The starting design is an 82-residue minibinder that rests its second and third helices against the glucose-subfamily IIA component of an Actinomycetes phosphotransferase system (PTS).

Target sequence: MFGFNKTTIDLHAPFDGTVIPVNEVPDPVFAQAMVGDGFALIPDETSDVIEVCAPADGKLVKVFNTLHAFALVTPEGLEVLVHIGLDTVELKGEGFTALAAVGDSVMVGQPIIRVDAAALRGRGTQLTTPVVMTNKKQIGRMKVSAGPANSGAHACTVTMA

Starting design: MKPLTKKDKEYLEKTKETIEKWRKAPKKEKKKLFKEILLYLHRFYENRGENSKKLIYELYVIGGPDPEAAVNKIERLVKKLE

This is the structural model for those sequences.
């Protein structure tokens, strides 16, 4: 298969944890790629606070009012959503703190949202965090690097359409 | 607009049936049923060769803390599609 001269973009783990393909997320809306295709990160159980970092260089175009998700656009135009935990919109921002603002240029590993993971775990919140590309027209091919990952480690390669 | 196939109609009927179940369901079941509503709606668009990701994103990710508003929107949408 020749993908000559196609742009590739690397995505990185937003925090320490375990990379899984999105189809392994225990939420069918994400697992069936109904929002987008990508990967998810399962956080390590040892941290009381998680800083959720940008998975790619880009421009922060959305930080949700409930702070449970943010979106960026890479220089190549790839649209990326980071959705922190599952069903977390219902927390209405409790346990989340914004560390960056819409319009910021961000780099891989830059903290975007801080999570009180101890508090959320105390409530029974699932912290598996999908990282998905929301514009299917942009995606030619995608490969997820499943397994343990530190924050900033390579997690996924996207070949642009 | 392409005419609805038999399968399209089946997915719309499943969506409507699941909305009815959701309205009657106890609180602990509503989260699961809401995801089932989205699944049938997604399958409807998928069967038609149409992209529903932006709609599902708006209903599920943006949809906010008020799932009744999201379900009401889906119900109105289904009526327009029929």
């Amino acid at each position: 298969m020749f993908g000559f001269n196609k742009t590739t973009i690397d995505l990185h783990a937003p925090f320490d944890g375990t990379v899984i393909p999105v189809n392994e997320v225990p939420d069918p809306v994400f697992a069936q790629a109904m929002v987008g295709d990508g990967f998810a990160l399962i956080p390590d159980e040892t941290s009381d606070v998680i800083e959720v970092c940008a998975p790619a260089d880009g421009k922060l175009v959305k930080v949700f009012n409930t702070l449970h998700a943010f979106a960026l656009v890479t220089p190549e135009g790839l649209e990326v959503l980071v959705h922190i935990g599952l069903d977390t919109v219902e927390l209405k921002g409790e346990g989340f703190t914004a560390l960056a603002a819409v319009g910021d240029s961000v780099m891989v590993g830059q903290p975007i949202i801080r999570v009180d993971a101890a508090a959320l775990r105390g409530r029974g919140t699932q912290l598996t965090t999908p990282v998905v590309m929301t514009n299917k027209k942009q995606i030619g091919r995608m490969k997820v690097s499943a397994g343990p990952a530190n924050s900033g480690a390579h997690a996924c390669t996207v070949t642009m359409a | 607009m392409k005419p609805l196939t038999k399968k399209d109609k089946e997915y719309l009927e499943k969506t409507k049936e699941t909305i009815e179940k959701w309205r009657k369901a106890p609180k602990k079941e509503k989260k699961k049923l809401f995801k089932e509503i989205l699944l049938y709606l997604h399958r409807f668009y998928e069967n038609r060769g149409e992209n529903s990701k932006k709609l599902i994103y708006e209903l599920y990710v943006i949809g906010g803390p008020d799932p009744e508003a999201a379900v009401n929107k889906i119900e109105r949408l289904v009526k327009k599609l029929e």

The binder's second helix lies along the target loop from Asp27 to Met34 and forms salt bridges with the target's Asp27, Asp87 and Glu90. Its third helix covers a largely nonpolar patch formed by the target's Val35, Phe64, Leu81 and His83. All structures and binding effects here are computed predictions, not laboratory measurements. Each round mutates the template, the best binder design so far, which is initially the starting design.

What happens with proline in place of Lys35 and phenylalanine in place of Leu38? In the second helix, Lys35 pairs with the target's Asp27 and Asp87 and rests on Pro28 and Val29, while Leu38 grazes the target's Val29 and Met34. The variant is predicted to bind worse. Pro35 keeps only the contact with Pro28, Phe38 gains nothing, and the binder's Lys31 loses its salt bridge to the target's Glu90. Proline may distort the helix, though the mutations are not tested separately.

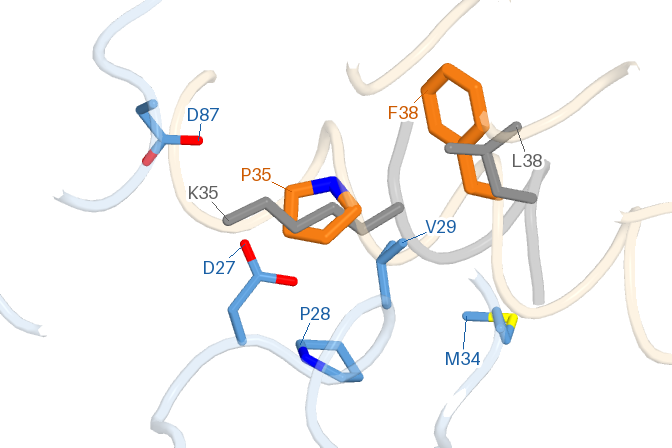
Proline in place of Lys35 and phenylalanine in place of Leu38 near the target's Asp27, Pro28, Val29, Met34 and Asp87, with old side chains gray, new ones orange and target residues blue. The close-ups each come from a single predicted structure, whose polar contacts are dashed; the discussion ignores those that don't recur across predictions.

How does the binder fare with tyrosine in place of His42 and isoleucine in place of Lys54? His42, in the second helix, leans on the target's Met34; Lys54, in the third, has no lasting target contact. The calculation strongly favors this pair, which becomes the template. Tyr42 still meets Met34 and adds a hydrogen bond to the backbone of the target's Ala33, while Ile54 brushes the target's Thr134. The binder's Leu39 and Tyr57 also gain contacts, although Tyr60 loses its hydrogen bonds. Tyrosine's longer reach is a plausible cause, but neither mutation can take the credit alone.

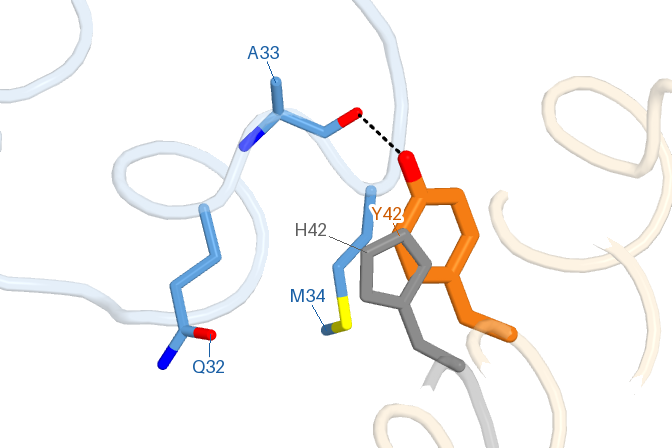
Tyrosine in place of His42, beside the target's Gln32, Ala33 and Met34.

What about histidine in place of Tyr57? This third-helix tyrosine sits against the target's Val35, Phe64, Leu81 and His83 and hydrogen-bonds to His68 and His83. The result is a far poorer predicted binder. His57 keeps the nonpolar neighbors but loses the links to the target's histidines, and the binder's Val61 slips off the target's His68 and Val89. The smaller ring probably cannot span the site.

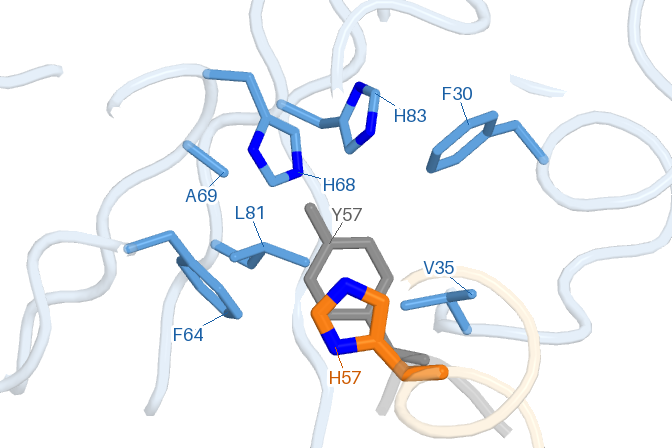
Histidine in place of Tyr57, among the target's Val35, Phe64, His68, Leu81 and His83.

Consider methionine in place of Ile56 and phenylalanine in place of Tyr60: what follows? Both positions are in the third helix, where Ile56 skims the target's Met34 and Tyr60 covers its Val29, Phe30 and His83. Together the mutations are strongly disfavored by the calculation. Met56 meets Met34 more fully, but Phe60 no longer reaches His83, and the binder's Val61 leaves the target's His68. These modest shifts do not readily explain so large a drop.

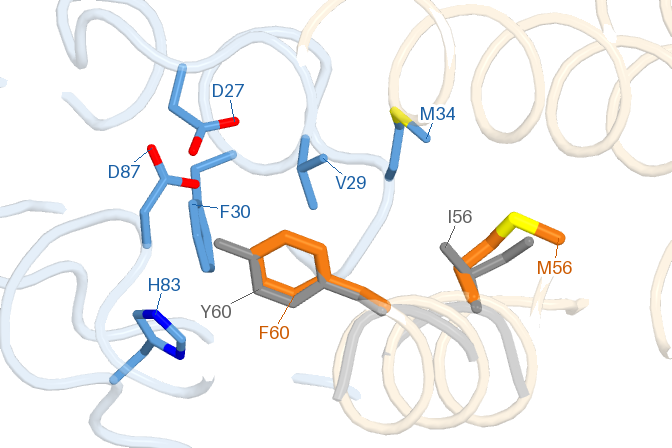
Methionine in place of Ile56 and phenylalanine in place of Tyr60, near the target's Val29, Phe30, Met34 and His83.

What comes of glutamine in place of Glu46 and leucine in place of Ile56? Glu46, in the second helix, is only marginally in touch with the target's Lys136, as Ile56 is with its Met34. Predicted binding stays about the same, so the template stands. Gln46 has no stable partner, while Leu56 and the binder's Leu38 settle against Met34. Extra contact around that methionine apparently need not bring a gain.

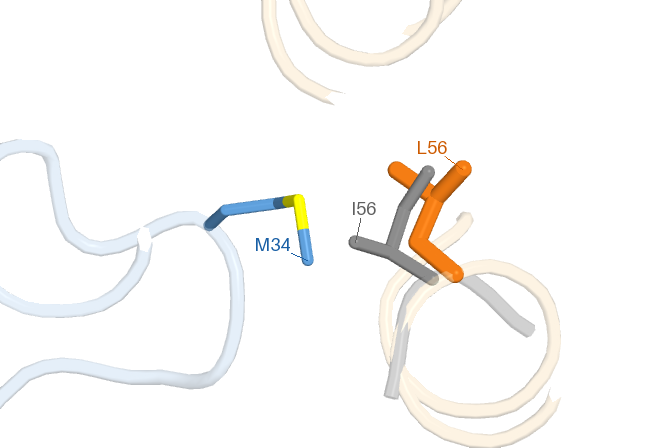
Leucine in place of Ile56, next to the target's Met34.

How does the calculation treat glutamate in place of Lys35 with asparagine in place of Leu38? Lys35 still bridges to the target's Asp27 and Asp87, and Leu38 lies lightly against its Val29 and Met34. This design is predicted to bind far worse. It has no reliable modelled placement on the target, so new contacts cannot be read. Asparagine is polar and a poor helix former, and may unsettle this stretch, alone or together with the charge reversal.

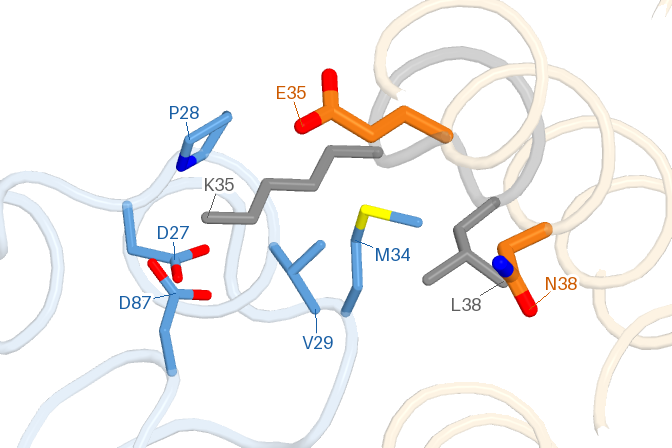
Glutamate in place of Lys35 and asparagine in place of Leu38, with the target's Asp27, Val29, Met34 and Asp87.

What does alanine in place of Leu39 do? This second-helix leucine contacts the target's Gln32 and Met34. The calculation is essentially indifferent, and the mutation is not kept. Ala39 gives up Gln32 but still meets Met34, which the binder's Ile56 now also rests against. A large side chain seems unnecessary here.

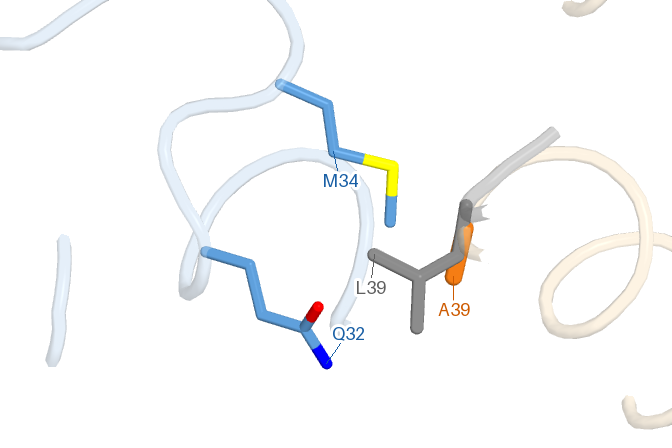
Alanine in place of Leu39, by the target's Gln32 and Met34.

And alanine in place of Leu39 combined with leucine in place of Tyr57? Leu39 lies on the target's Gln32 and Met34, while Tyr57 joins the target's nonpolar patch to its His68 and His83. The combination is a poorer predicted binder. Ala39 behaves as before; Leu57 retains Val35, Phe64 and Leu81 but cannot hydrogen-bond to the histidines. The binder's Lys53 also loses its bond to the target's Ala33 backbone. Since alanine alone is neutral, the leucine is the likely cause, suggesting that nonpolar contact is not enough at position 57.

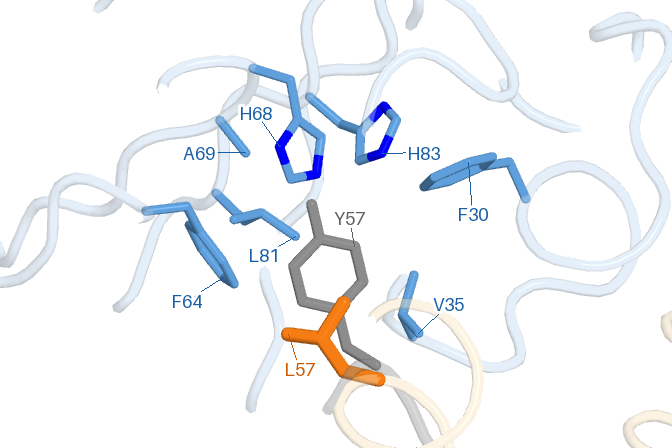
Leucine in place of Tyr57, surrounded by the target's Val35, Phe64, His68, Leu81 and His83.

Where does leucine in place of Pro65 lead? The proline, in the third helix, touches the target's Val89 and Lys92. The variant is predicted to bind better and becomes the template, carrying Tyr42 and Ile54 forward. Leu65 keeps those neighbors and reaches the target's Thr66, although the binder's Val61 loses touch with the target's His68. The longer nonpolar side chain probably covers this edge more completely, and leucine may also suit the helix better.

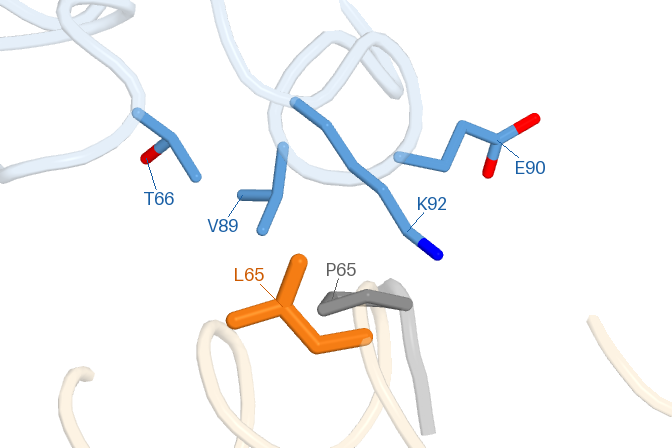
Leucine in place of Pro65, near the target's Thr66, Val89 and Lys92.

How does histidine in place of Tyr57 behave on this template? The tyrosine still lies on the target's Val35, Phe64 and Leu81 and bonds to His68 and His83. The mutation is disfavored by the calculation. His57 again misses the target's histidines, and the binder's Lys53, Val61 and Leu65 lose the target's Lys136, Val89 and Thr66, respectively. A shorter residue here appears to loosen the helix along its length.

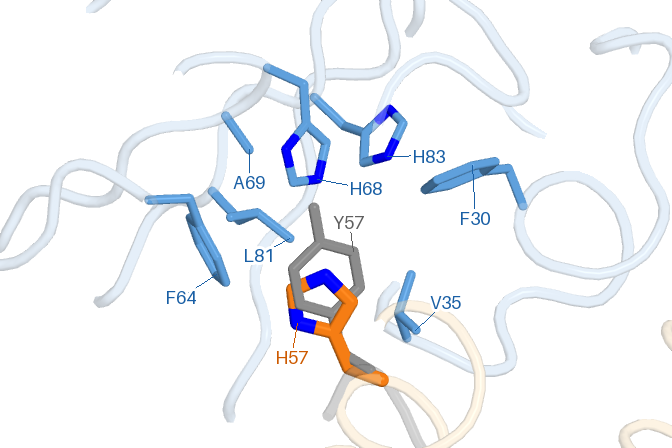
Histidine in place of Tyr57, with the target's Phe30, Val35, Phe64, His68 and His83.

What if lysine in place of Gly49 accompanies histidine in place of Tyr57? Gly49 sits in the loop between the interface helices without a regular target partner, whereas Tyr57 holds the target's histidines and nonpolar patch. A much poorer predicted binder results. Lys49 finds no partner, His57 lacks tyrosine's hydrogen bonds, and the binder's Val61 and Leu65 again shed contacts. Histidine probably accounts for much of the loss, though the contacts do not show why it is larger this time.

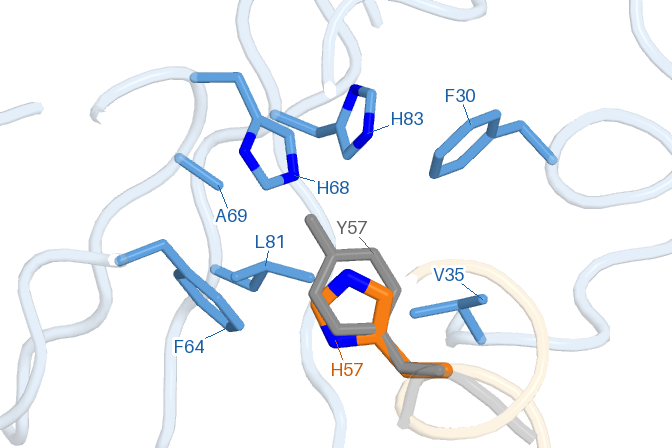
Histidine in place of Tyr57, facing the target's Val35, Phe64, His68, Leu81 and His83.

What does lysine in place of Gly49 do by itself? The loop glycine makes no sustained contact with the target. Predicted binding hardly moves, and the template stays. Lys49 also remains clear of the target, which supports the view that the preceding loss depends on histidine at position 57.

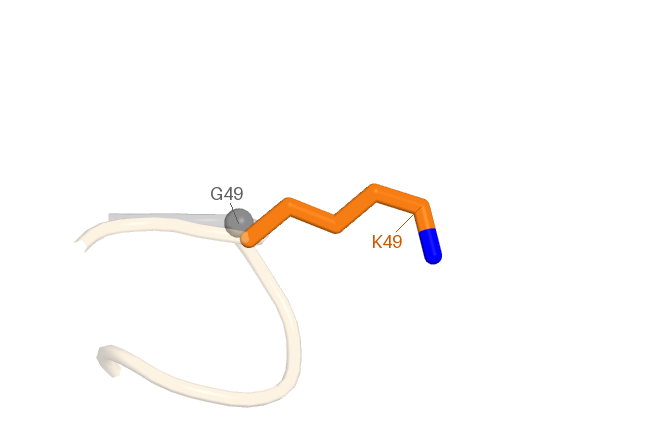
Lysine in place of Gly49, with no target residue near enough to be drawn.

What is the effect of glutamate in place of Lys35 alone? The lysine forms salt bridges with the target's Asp27 and Asp87 and contacts Pro28 and Val29. The calculation rates the variant about level with the template, which is retained. Glu35 keeps Pro28 and Val29 but puts negative charge near Asp27, and the binder's Lys31 parts from the target's Glu90. New hydrogen bonds, from the binder's Tyr60 to the target's Asp27 and from its Asn51 to the target's Thr134 backbone, may compensate. The salt bridges thus look dispensable, pointing to Asn38 or the combination in the earlier paired round, albeit on a different template.

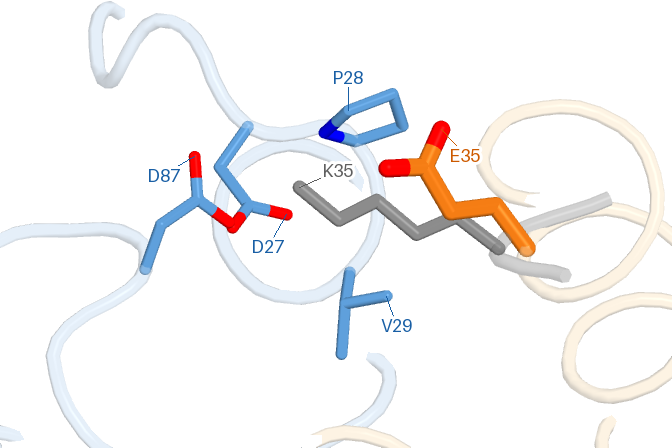
Glutamate in place of Lys35, close to the target's Asp27, Pro28, Val29 and Asp87.

How about leucine in place of Tyr60? The tyrosine lies across the target's Val29, Phe30 and His83. This is an equally good predicted binder, or nearly so, and is not adopted. Leu60 keeps Val29 and Phe30 but not His83, and the binder's Tyr42 loses its bond to the target's Ala33. Nonpolar cover seems sufficient here, so a missing hydroxyl alone is unlikely to explain the earlier result with Met56 and Phe60.

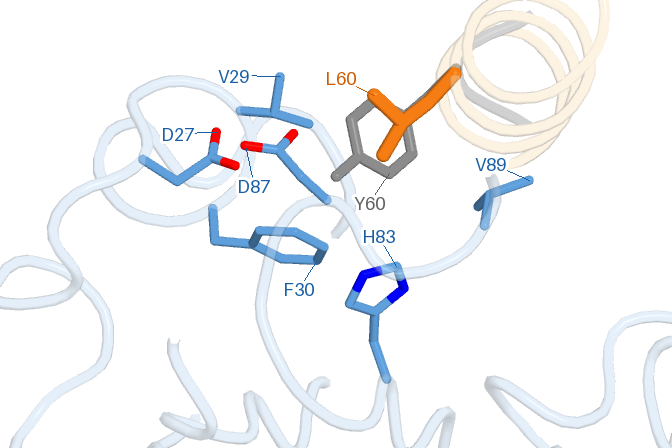
Leucine in place of Tyr60, beside the target's Val29, Phe30 and His83.

What follows from methionine in place of Leu38 and phenylalanine in place of Val61? Leu38 just reaches the target's Val29 and Met34; Val61, in the third helix, nestles against its Phe64 and Val89. The pair is predicted to bind much worse. Met38 stays peripheral, while Phe61 adds the target's Thr66 and His68. The binder's Tyr60 gains hydrogen bonds, but its Tyr42 and Lys53 both let go of the target's Ala33 backbone. The bulky ring may shift the binder's seating, although a role for methionine is not excluded.

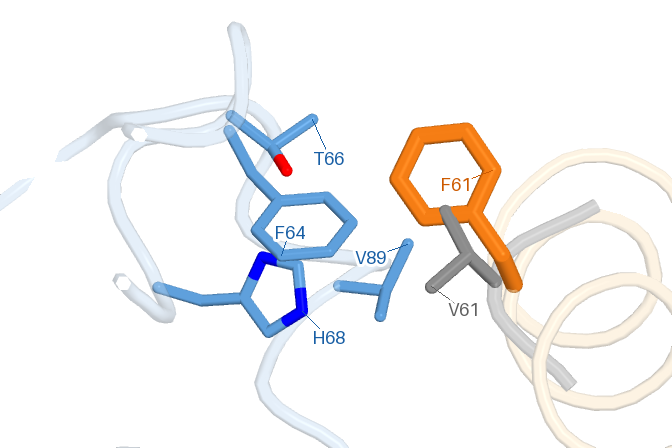
Phenylalanine in place of Val61, among the target's Phe64, Thr66, His68 and Val89.

What does leucine in place of Ile54 bring? In this template the isoleucine has no persistent target contact. The calculation shows no real preference, leaving the template unchanged. Leu54 does rest on the target's Thr134, but this peripheral contact seems to count for little.

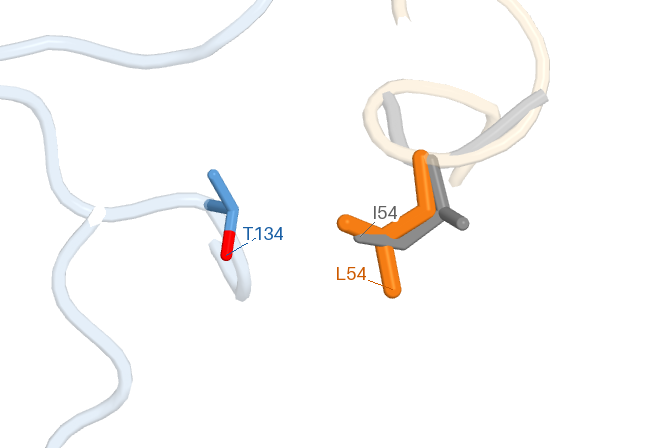
Leucine in place of Ile54, next to the target's Thr134.

The best design overall carries tyrosine in place of His42, isoleucine in place of Lys54 and leucine in place of Pro65. It is predicted to bind far better than the starting design, with a confidently modelled interface.

Final design: MKPLTKKDKEYLEKTKETIEKWRKAPKKEKKKLFKEILLYLYRFYENRGENSKILIYELYVIGGLDPEAAVNKIERLVKKLE

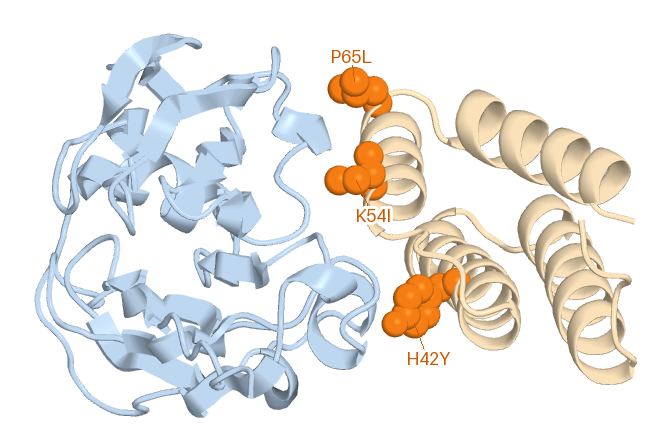
The whole final complex, with the target pale blue, the binder pale orange and side chains that differ from the start shown as orange spheres.

Above all, the predictions favor tyrosine at binder position 57, where it covers the target's Val35, Phe64 and Leu81 while hydrogen-bonding to His68 and His83. They favor leucine over proline at 65, against the target's Thr66, Val89 and Lys92. Tyr42, supported only jointly with Ile54, covers the target's Met34 and joins the binder's Lys53 in bonding to the Ala33 backbone. Position 60 accepts tyrosine or leucine over the target's Val29 and Phe30, and the small Val61 fits beside its Phe64 and Val89. Binder positions 39, 49 and 54 tolerate the alternatives tried, and position 35 even accepts reversed charge.

The predictions argue against histidine or leucine at 57, and against the binder pairs Pro35 with Phe38, Glu35 with Asn38, Met56 with Phe60, and Met38 with Phe61. Every change to Leu38 occurs in a disfavored pair, so keeping it is the cautious choice. Overall, the calculation favors nonpolar cover of the target's patch with hydrogen bonds to its histidines, and does not reliably reward added contact alone.